# Tuning a minibinder against an AP2 domain-containing protein

The target was an AP2 domain-containing protein from an unclassified Sarcina, and the sequence used may represent just one domain of it. Its binding site combined a largely hydrophobic helical surface with neighboring strands and loops, bordered by charged side chains.

Target sequence: MTAKELQKYFKDHLVPSRLYNMKGGHHKNRICLGWDKNRQEWEVYYSEGKAKIGLMQFDNESEACQRMKEEVSTVMELIYGLKIVS

Starting minibinder, 92 residues long: DEAAIEETLKPAFYKLRDARRNKPNKSKESDSSRRFRLFIIAISALLEDPDEFFVDLDKFIEDAEGLLDELLKDADPEEAKYIRAIREALLR

The predicted pose of the binder on its target:
């Protein structure tokens, strides 16, 4: 799974774009997917101010995207009390 | 009233968020810690733009009580204080 496929998945399931960020960095109150060039690793985290909360690092894009999908899907379930996938 | 819930819930929620920010770690996250973090994210999103999510707040509150009970089992004393405050706000 690639980041572009994941973003399409979020759009197809009507996930509000304010909940996620596919470009890394410090987007306040967003679940982020980022790439660390220095370590050559993918990152998944929640951005809160300058802090990366719950930072997870992955060697490949597919694992990072799968984890980000799980994080965002769980938040949507908490908000709506629904399963996002059938 | 939904506005009253938001005004009461918001202060306790922000204090809980700040308490967790004071001790960021890189250690492996437990399932309870993960659920708590994601619950905080959900509340933050709802407070910023409740209309975009089309949420039934009564149902969200019912589901949240169960999660808060689970979080109390693993919370440190500061987290537990704020979790209880959130629970009291939800009982309105």
């Amino acid at each position: 799974m690639t980041a572009k496929e994941l973003q399409k998945y979020f759009k197809d399931h009507l996930v509000p774009s304010r909940l996620y960020n596919m470009k890394g960095g410090h987007h306040k109150n967003r679940i982020c997917l980022g790439w660390d060039k220095n370590r050559q690793e993918w990152e998944v985290y929640y951005s809160e101010g300058k802090a990366k909360i719950g930072l997870m690092q992955f060697d490949n894009e597919s694992e990072a995207c799968q984890r980000m999908k799980e994080e965002v899907s769980t938040v949507m379930e908490l908000i709506y009390g629904l399963k996002i996938v059938s | 009233d939904e506005a009253a819930i938001e005004e009461t819930l918001k202060p306790a929620f922000y204090k809980l968020r700040d308490a967790r920010r004071n001790k960021p770690n890189k250690s492996k996250e437990s399932d309870s810690s993960r659920r708590f973090r994601l619950f905080i994210i959900a509340i933050s999103a709802l407070l910023e733009d409740p209309d975009e999510f089309f949420v039934d707040l009564d149902k969200f509150i019912e589901d949240a009580e169960g999660l808060l009970d689970e979080l109390l089992k693993d919370a440190d004393p500061e987290e537990a204080k704020y979790i209880r405050a959130i629970r009291e706000a939800l009982l309105r």

The binder's second helix laid L38, I41, A42 and L46 across a target surface that included I31, Y46, V75 and I79. Binder F53, in the following loop, and F60, in the third helix, extended this patch. At its edges, binder R17 and R21 paired with target E48, and binder R34 and R37 with target E71.

Each round mutated the parent, meaning the best design up to that point. Every structure and outcome described here reflects a computational prediction of the interface, not a laboratory measurement.

## The central helix and its surroundings

Round 1 combined R21K, L38E and V55M, and their predicted effect on binding was detrimental. Binder L38 had rested against target E71, T74 and V75, R21 had paired with target E48, and V55 had grazed target I79 and Y80. The mutant could not be placed reliably on the target. A carboxylate in a partly hydrophobic site beside another glutamate was a plausible culprit, though it was never tested alone. The starting design remained the parent.

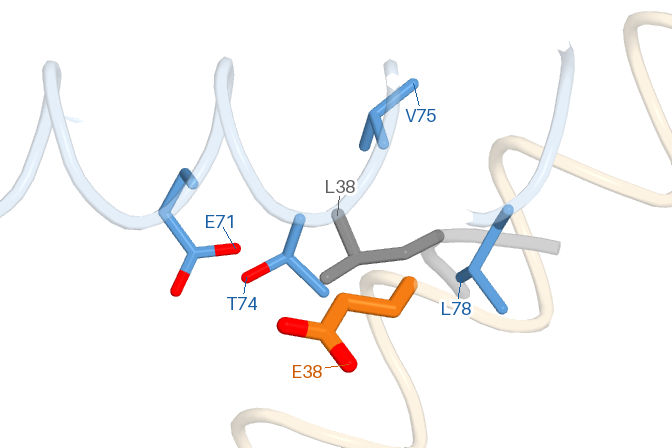
Binder mutation L38E beside target E71, T74, V75 and L78, with the old side chain in gray, the new one in orange and target residues in blue. The close-ups each come from a single predicted structure, whose polar contacts are dashed; some don't hold up in repeat predictions, and the text doesn't count them.

Round 2 introduced E6K, S44Q and D63N, which according to the structural model increased binding. Binder S44 had only brushed target Y46, whereas the longer Q44 hydrogen-bonded to target N29. Binder N63 stayed at the fringe near target G81, position 6 remained off the interface, and R17 lost its salt bridge to target E48. The new hydrogen bond may have helped, but the mutations could not be credited separately. All three were carried forward.

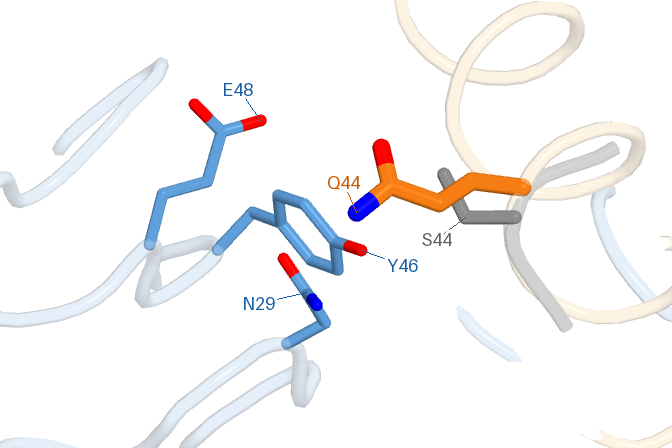
Binder mutation S44Q with target N29, Y46 and E48.

In round 3, when D18K, S33Q and R92N were applied to the binder, predicted binding went up. None of these positions made lasting contact with the target, before or after. Elsewhere, binder R17 regained its salt bridge to target E48 and hydrogen-bonded to target N29, while Q44 lost its own bond to that asparagine. This suggested an indirect effect on how nearby side chains settled. The triple mutant became the parent.

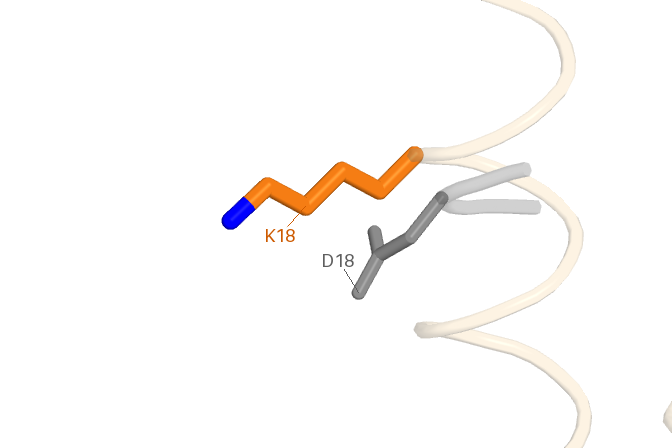
Binder mutation D18K, with no target residue near enough to be drawn.

Round 4 tested F36L, for which the computed result was tighter binding. Although position 36 lay in the binder's second helix, neither side chain engaged the target, and the only contact change was the loss of a hydrogen bond between binder R34 and target T74. The contacts therefore did not explain the gain. L36 was kept.

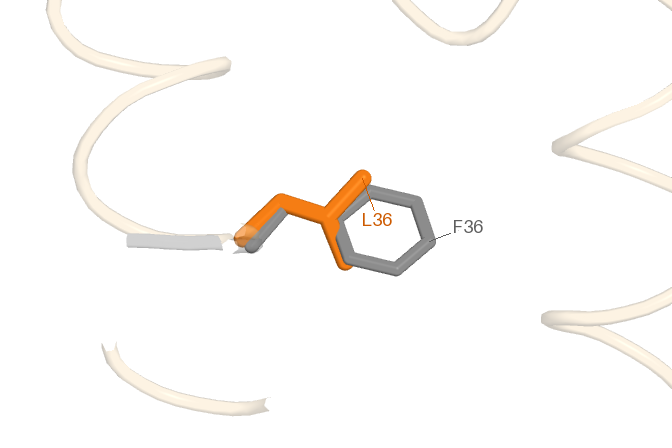
Binder mutation F36L, with no target residue within drawing range.

## The polar rim and the hydrophobic patch beside it

Round 5 brought R17N, Q44L and F53W, and what they did, in the prediction, was sharply reduce binding. Binder N17 lay against target I53, giving up the arginine's bonds to target N29 and E48, and binder R21 lost its salt bridge too. Binder L44 and E48 both let go of target N29. Binder W53 retained the phenylalanine's packing against target P16, I79 and Y80, so the damage more likely arose at the polar rim. The parent was unchanged.

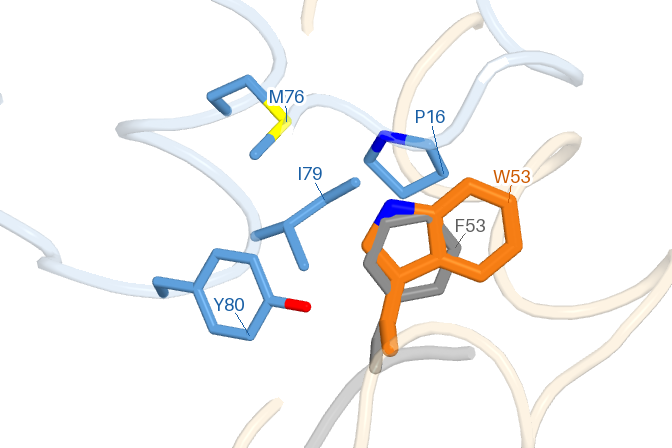
Binder mutation F53W among target P16, M76, I79 and Y80.

Round 6 made the binder mutation E48D, whose modelled effect was favorable. At the end of the second helix, aspartate preserved the charge and the hydrogen bond to target N29 while shedding glutamate's packing against that residue. Binder K59 also came to rest on target G81. Making the same bond with a shorter side chain may have let the binder seat more comfortably. D48 joined the parent.

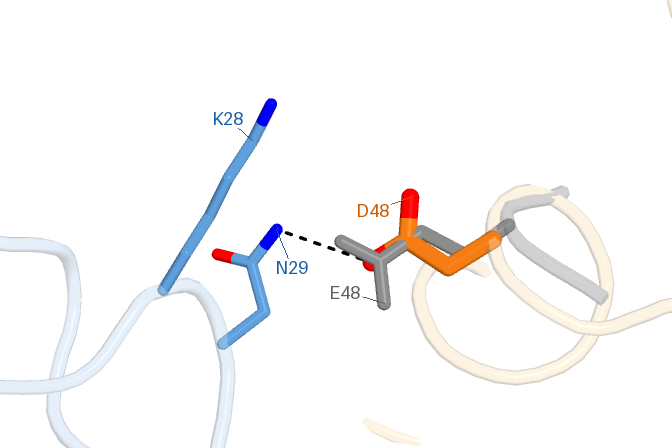
Binder mutation E48D near target K28 and N29.

Round 7 combined R34D, F39V and I41L, which the structural model indicated greatly decreased binding. In the parent's second helix, R34 had paired with target E71, F39 had skimmed target L78, and I41 had nestled among target I31, Y46 and V75. No dependable bound arrangement emerged for the mutant. Charge reversal could have contributed, as could altered shape, since leucine and isoleucine branch at different carbons and fill a pocket differently. None of the mutations was kept.

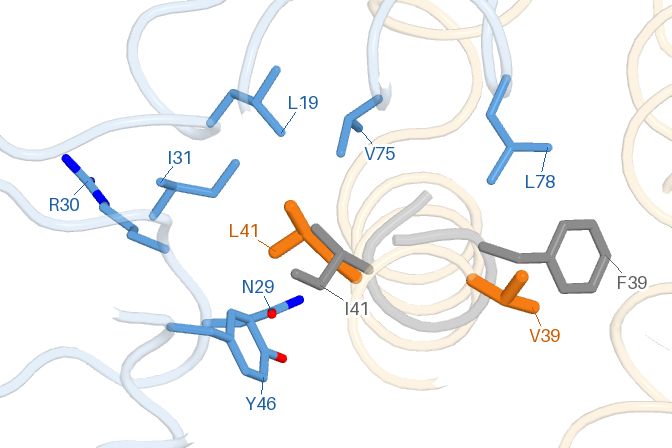
Binder mutations I41L and F39V with target residues including I31, Y46, V75 and L78.

In round 8, with L46F applied, predicted binding went down. Binder L46 had leaned on target I79, but phenylalanine found no stable contact. In the adjoining binder loop, F53 lost target M76 and F54 lost its backbone hydrogen bond to target Y80. The bulkier ring probably fitted poorly and disturbed the loop, so leucine stayed.

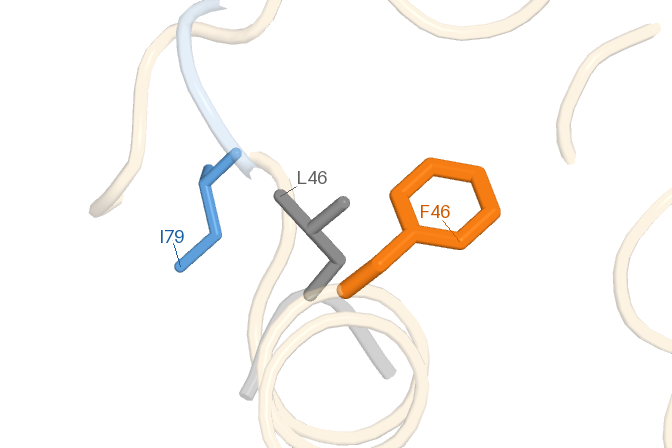
Binder mutation L46F with target I79.

## The binder's loop and flanking helices

Round 9 tested E52R, F53Y and K59Q, and computed binding was essentially unaltered. Binder R52 still lay against target P16 despite its reversed charge, and Y53 preserved the ring's contacts with target P16, M76, I79 and Y80. Binder Q59 left target G81, and D49 lost its salt bridge to target R18. The loop seemed tolerant while its packing survived, although opposing effects might have cancelled. The parent was retained.

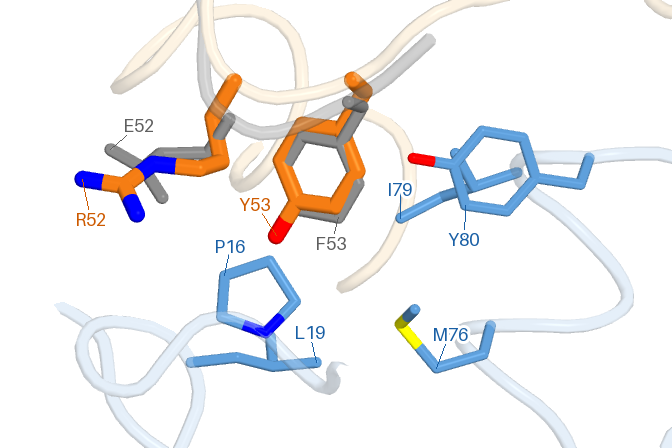
Binder mutations F53Y and E52R with target P16, L19, M76, I79 and Y80.

Round 10 introduced F39V, D48P and V55I, and what they did was cut predicted binding severely. Binder V39 remained marginal to target L78, while I55 made fuller contact with target I79 and Y80. However, binder P48 could not keep the hydrogen bond to target N29, and proline, lacking a backbone amide hydrogen, may have distorted the helix end. Binder R17 also lost its bond to target N29, and R21 its salt bridge. The extra hydrophobic contact evidently did not compensate, and the set was dropped.

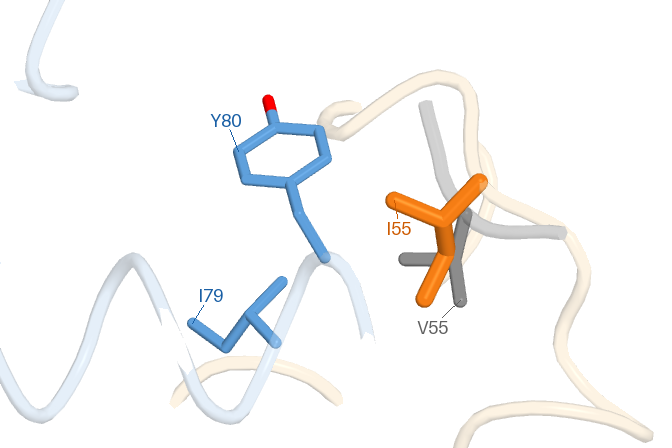
Binder mutation V55I beside target I79 and Y80.

Round 11 made L68Y in the binder's third helix, and its predicted effect was detrimental. Neither residue had a persistent target partner, although binder K59 slipped away from target G81. The larger, more polar tyrosine may have shifted the helix, but the contacts offered little explanation. L68 was retained.

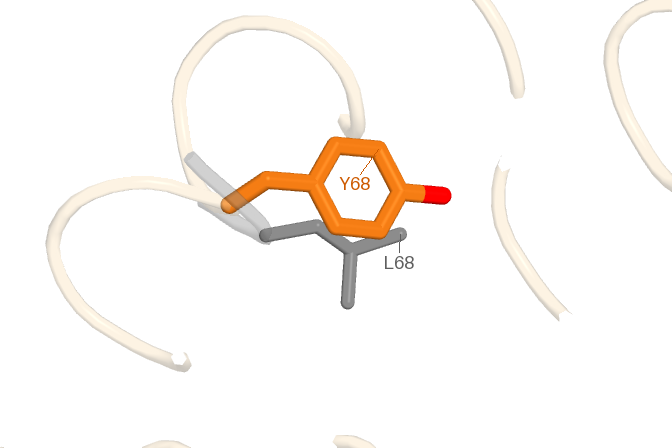
Binder mutation L68Y, with no target residue close enough to show.

Round 12 combined R21K, F39Y and I41Y, which according to the model decreased binding by a wide margin. Locally, little changed: binder K21 kept the salt bridge to target E48, Y39 still grazed target L78, and Y41 met the same target residues as isoleucine. Farther away, binder R17 and F54 lost their hydrogen bonds, and F60 parted from target I79. An oversized residue at position 41 might have wedged the surfaces apart, though this round did not isolate it. The parent stood.

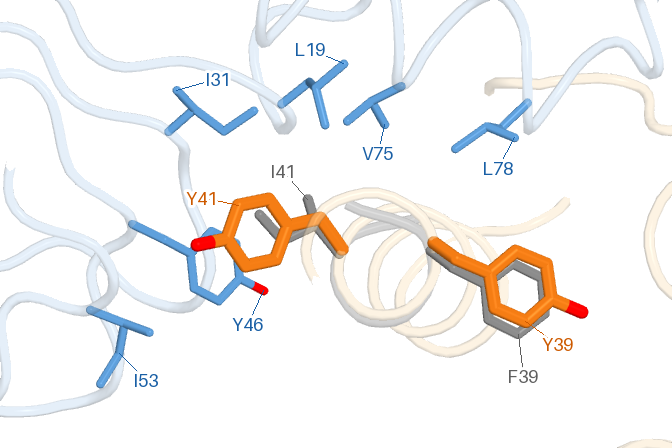
Binder mutations I41Y and F39Y with target residues including I31, Y46, V75 and L78.

## The charged edges and the surface around target Y80

In round 13, when R34E was applied, modelled binding went down. Binder R34 had formed a salt bridge with target E71 while sitting near the similarly charged target R67. Glutamate reversed the arrangement, pairing with R67 and facing repulsion from E71. The trade looked even on paper, but the result suggested that E71 was the better-placed partner. Arginine stayed.

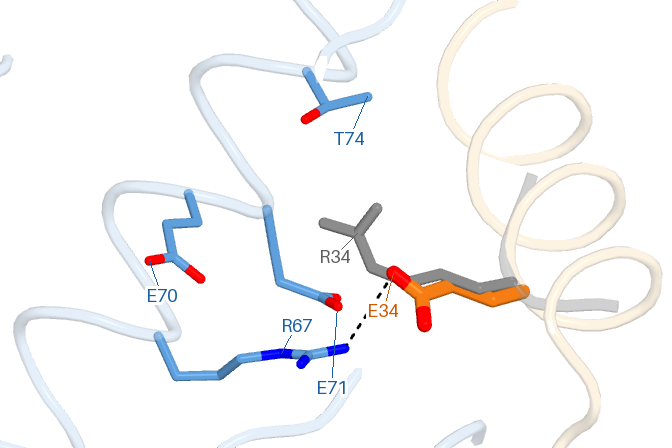
Binder mutation R34E with target R67, E70, E71 and T74.

Round 14 tested R17Y, R34Y and F53L, and the computation gave much weaker binding. Binder Y17 hydrogen-bonded to target E48 and Y34 lay against target R67 and E71, but neutral tyrosines could not replace the salt bridges. Binder L53 kept only a glancing contact with target Y80. Charge pairing and loop packing had suffered together, so their shares of the loss were unclear. Nothing was carried forward.

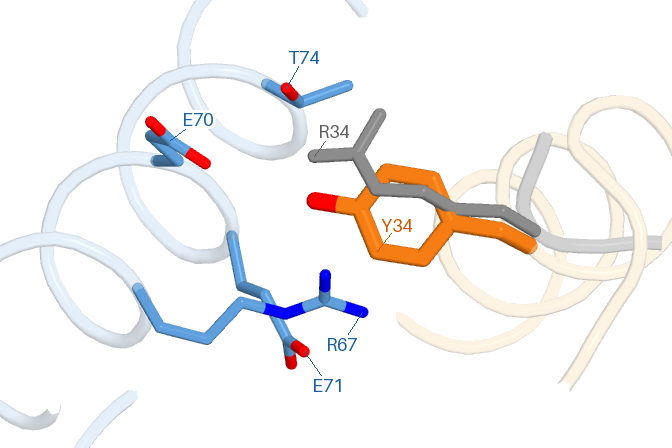
Binder mutation R34Y with target R67, E70, E71 and T74.

Round 15 made R17L alone, and what it did was greatly reduce predicted binding. In the binder's first helix, arginine had supplied a salt bridge to target E48 and a hydrogen bond to target N29, whereas leucine scarcely reached E48. Binder L46, F53 and F54 also lost contacts with target I79, M76 and Y80, respectively. The long, charged side chain thus appeared to help position the whole binder, and it was retained.

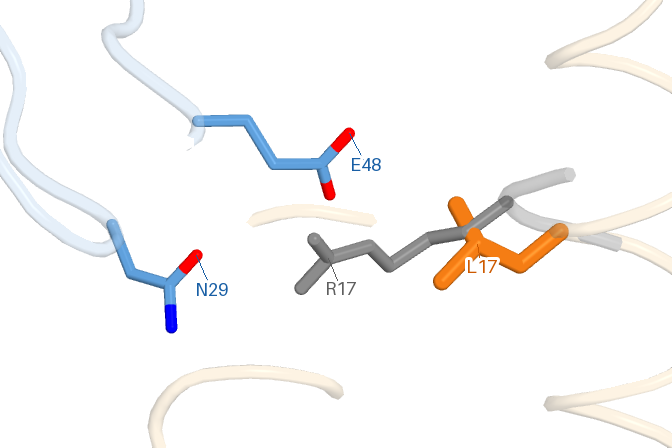
Binder mutation R17L near target N29 and E48.

Round 16 combined R17K, F53P and F54A, and the predicted effect was strongly detrimental. Binder K17 preserved the salt bridge to target E48 but not the bond to target N29. In the binder's loop, P53 disengaged and A54 lacked the backbone hydrogen bond to target Y80, while L46 and F60 both lost target I79. Because alanine can make the same backbone bonds as phenylalanine, a change in loop shape seemed likely. The mutations were discarded.

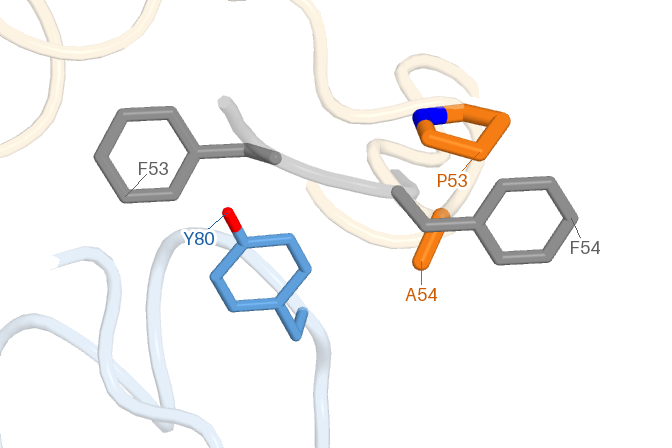
Binder mutations F53P and F54A near target Y80, with the old binder superimposed on the new pose.

In round 17, with K6Y, A45R and E52G applied, expected binding went down. Binder position 6 stayed off the interface, R45 pressed against target I79 where alanine had made only light contact, and G52 lost target P16. Binder F53 also lost target P16 and M76, and D49 its salt bridge to target R18. Crowding by arginine or added flexibility from glycine could have unsettled the loop. The parent was kept.

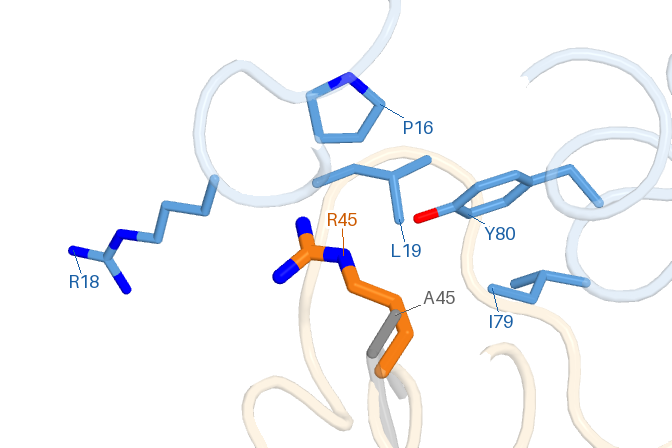
Binder mutation A45R with target P16, R18, L19, I79 and Y80.

## The interface as a whole

The best design was the parent established in round 6, carrying E6K, D18K, S33Q, F36L, S44Q, E48D, D63N and R92N. Its predicted binding was far better than that of the starting design, and its interface was modelled with confidence.

Final sequence: DEAAIKETLKPAFYKLRKARRNKPNKSKESDSQRRLRLFIIAIQALLDDPDEFFVDLDKFIENAEGLLDELLKDADPEEAKYIRAIREALLN

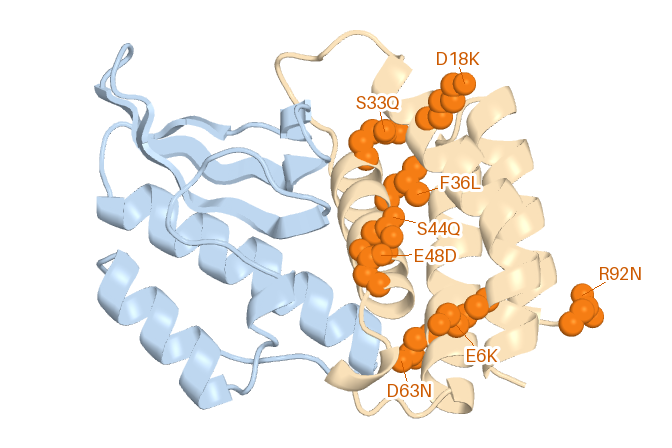
The final complex, with the target in pale blue, the binder in pale orange and side chains that differ from the start as orange spheres.

The predictions favored a hydrophobic center of moderately sized side chains, with binder L38, I41, A42 and L46 covering the surface around target V75 and I79, supported by binder F60. In the binder's loop, they favored an aromatic ring at position 53, either phenylalanine or apparently tyrosine, and a backbone at position 54 placed to bond with target Y80.

Around that center, they favored binder arginines facing the target's glutamates: R17 and R21 toward E48, and R34 and R37 toward E71. Single mutations supported this directly for R17 and R34. At binder position 48, aspartate was preferred to glutamate as a partner for target N29.

The predictions argued against leucine at binder position 17, a negative charge at 34, and aromatic bulk at 46 or 68. Less certainly, because the mutations came in groups, they disfavored charge at 38 or 45, reshaping I41, and proline or glycine in and beside the loop. The predicted gains all came from changes at the rim or away from the contact surface that left the hydrophobic center and these arginines in place.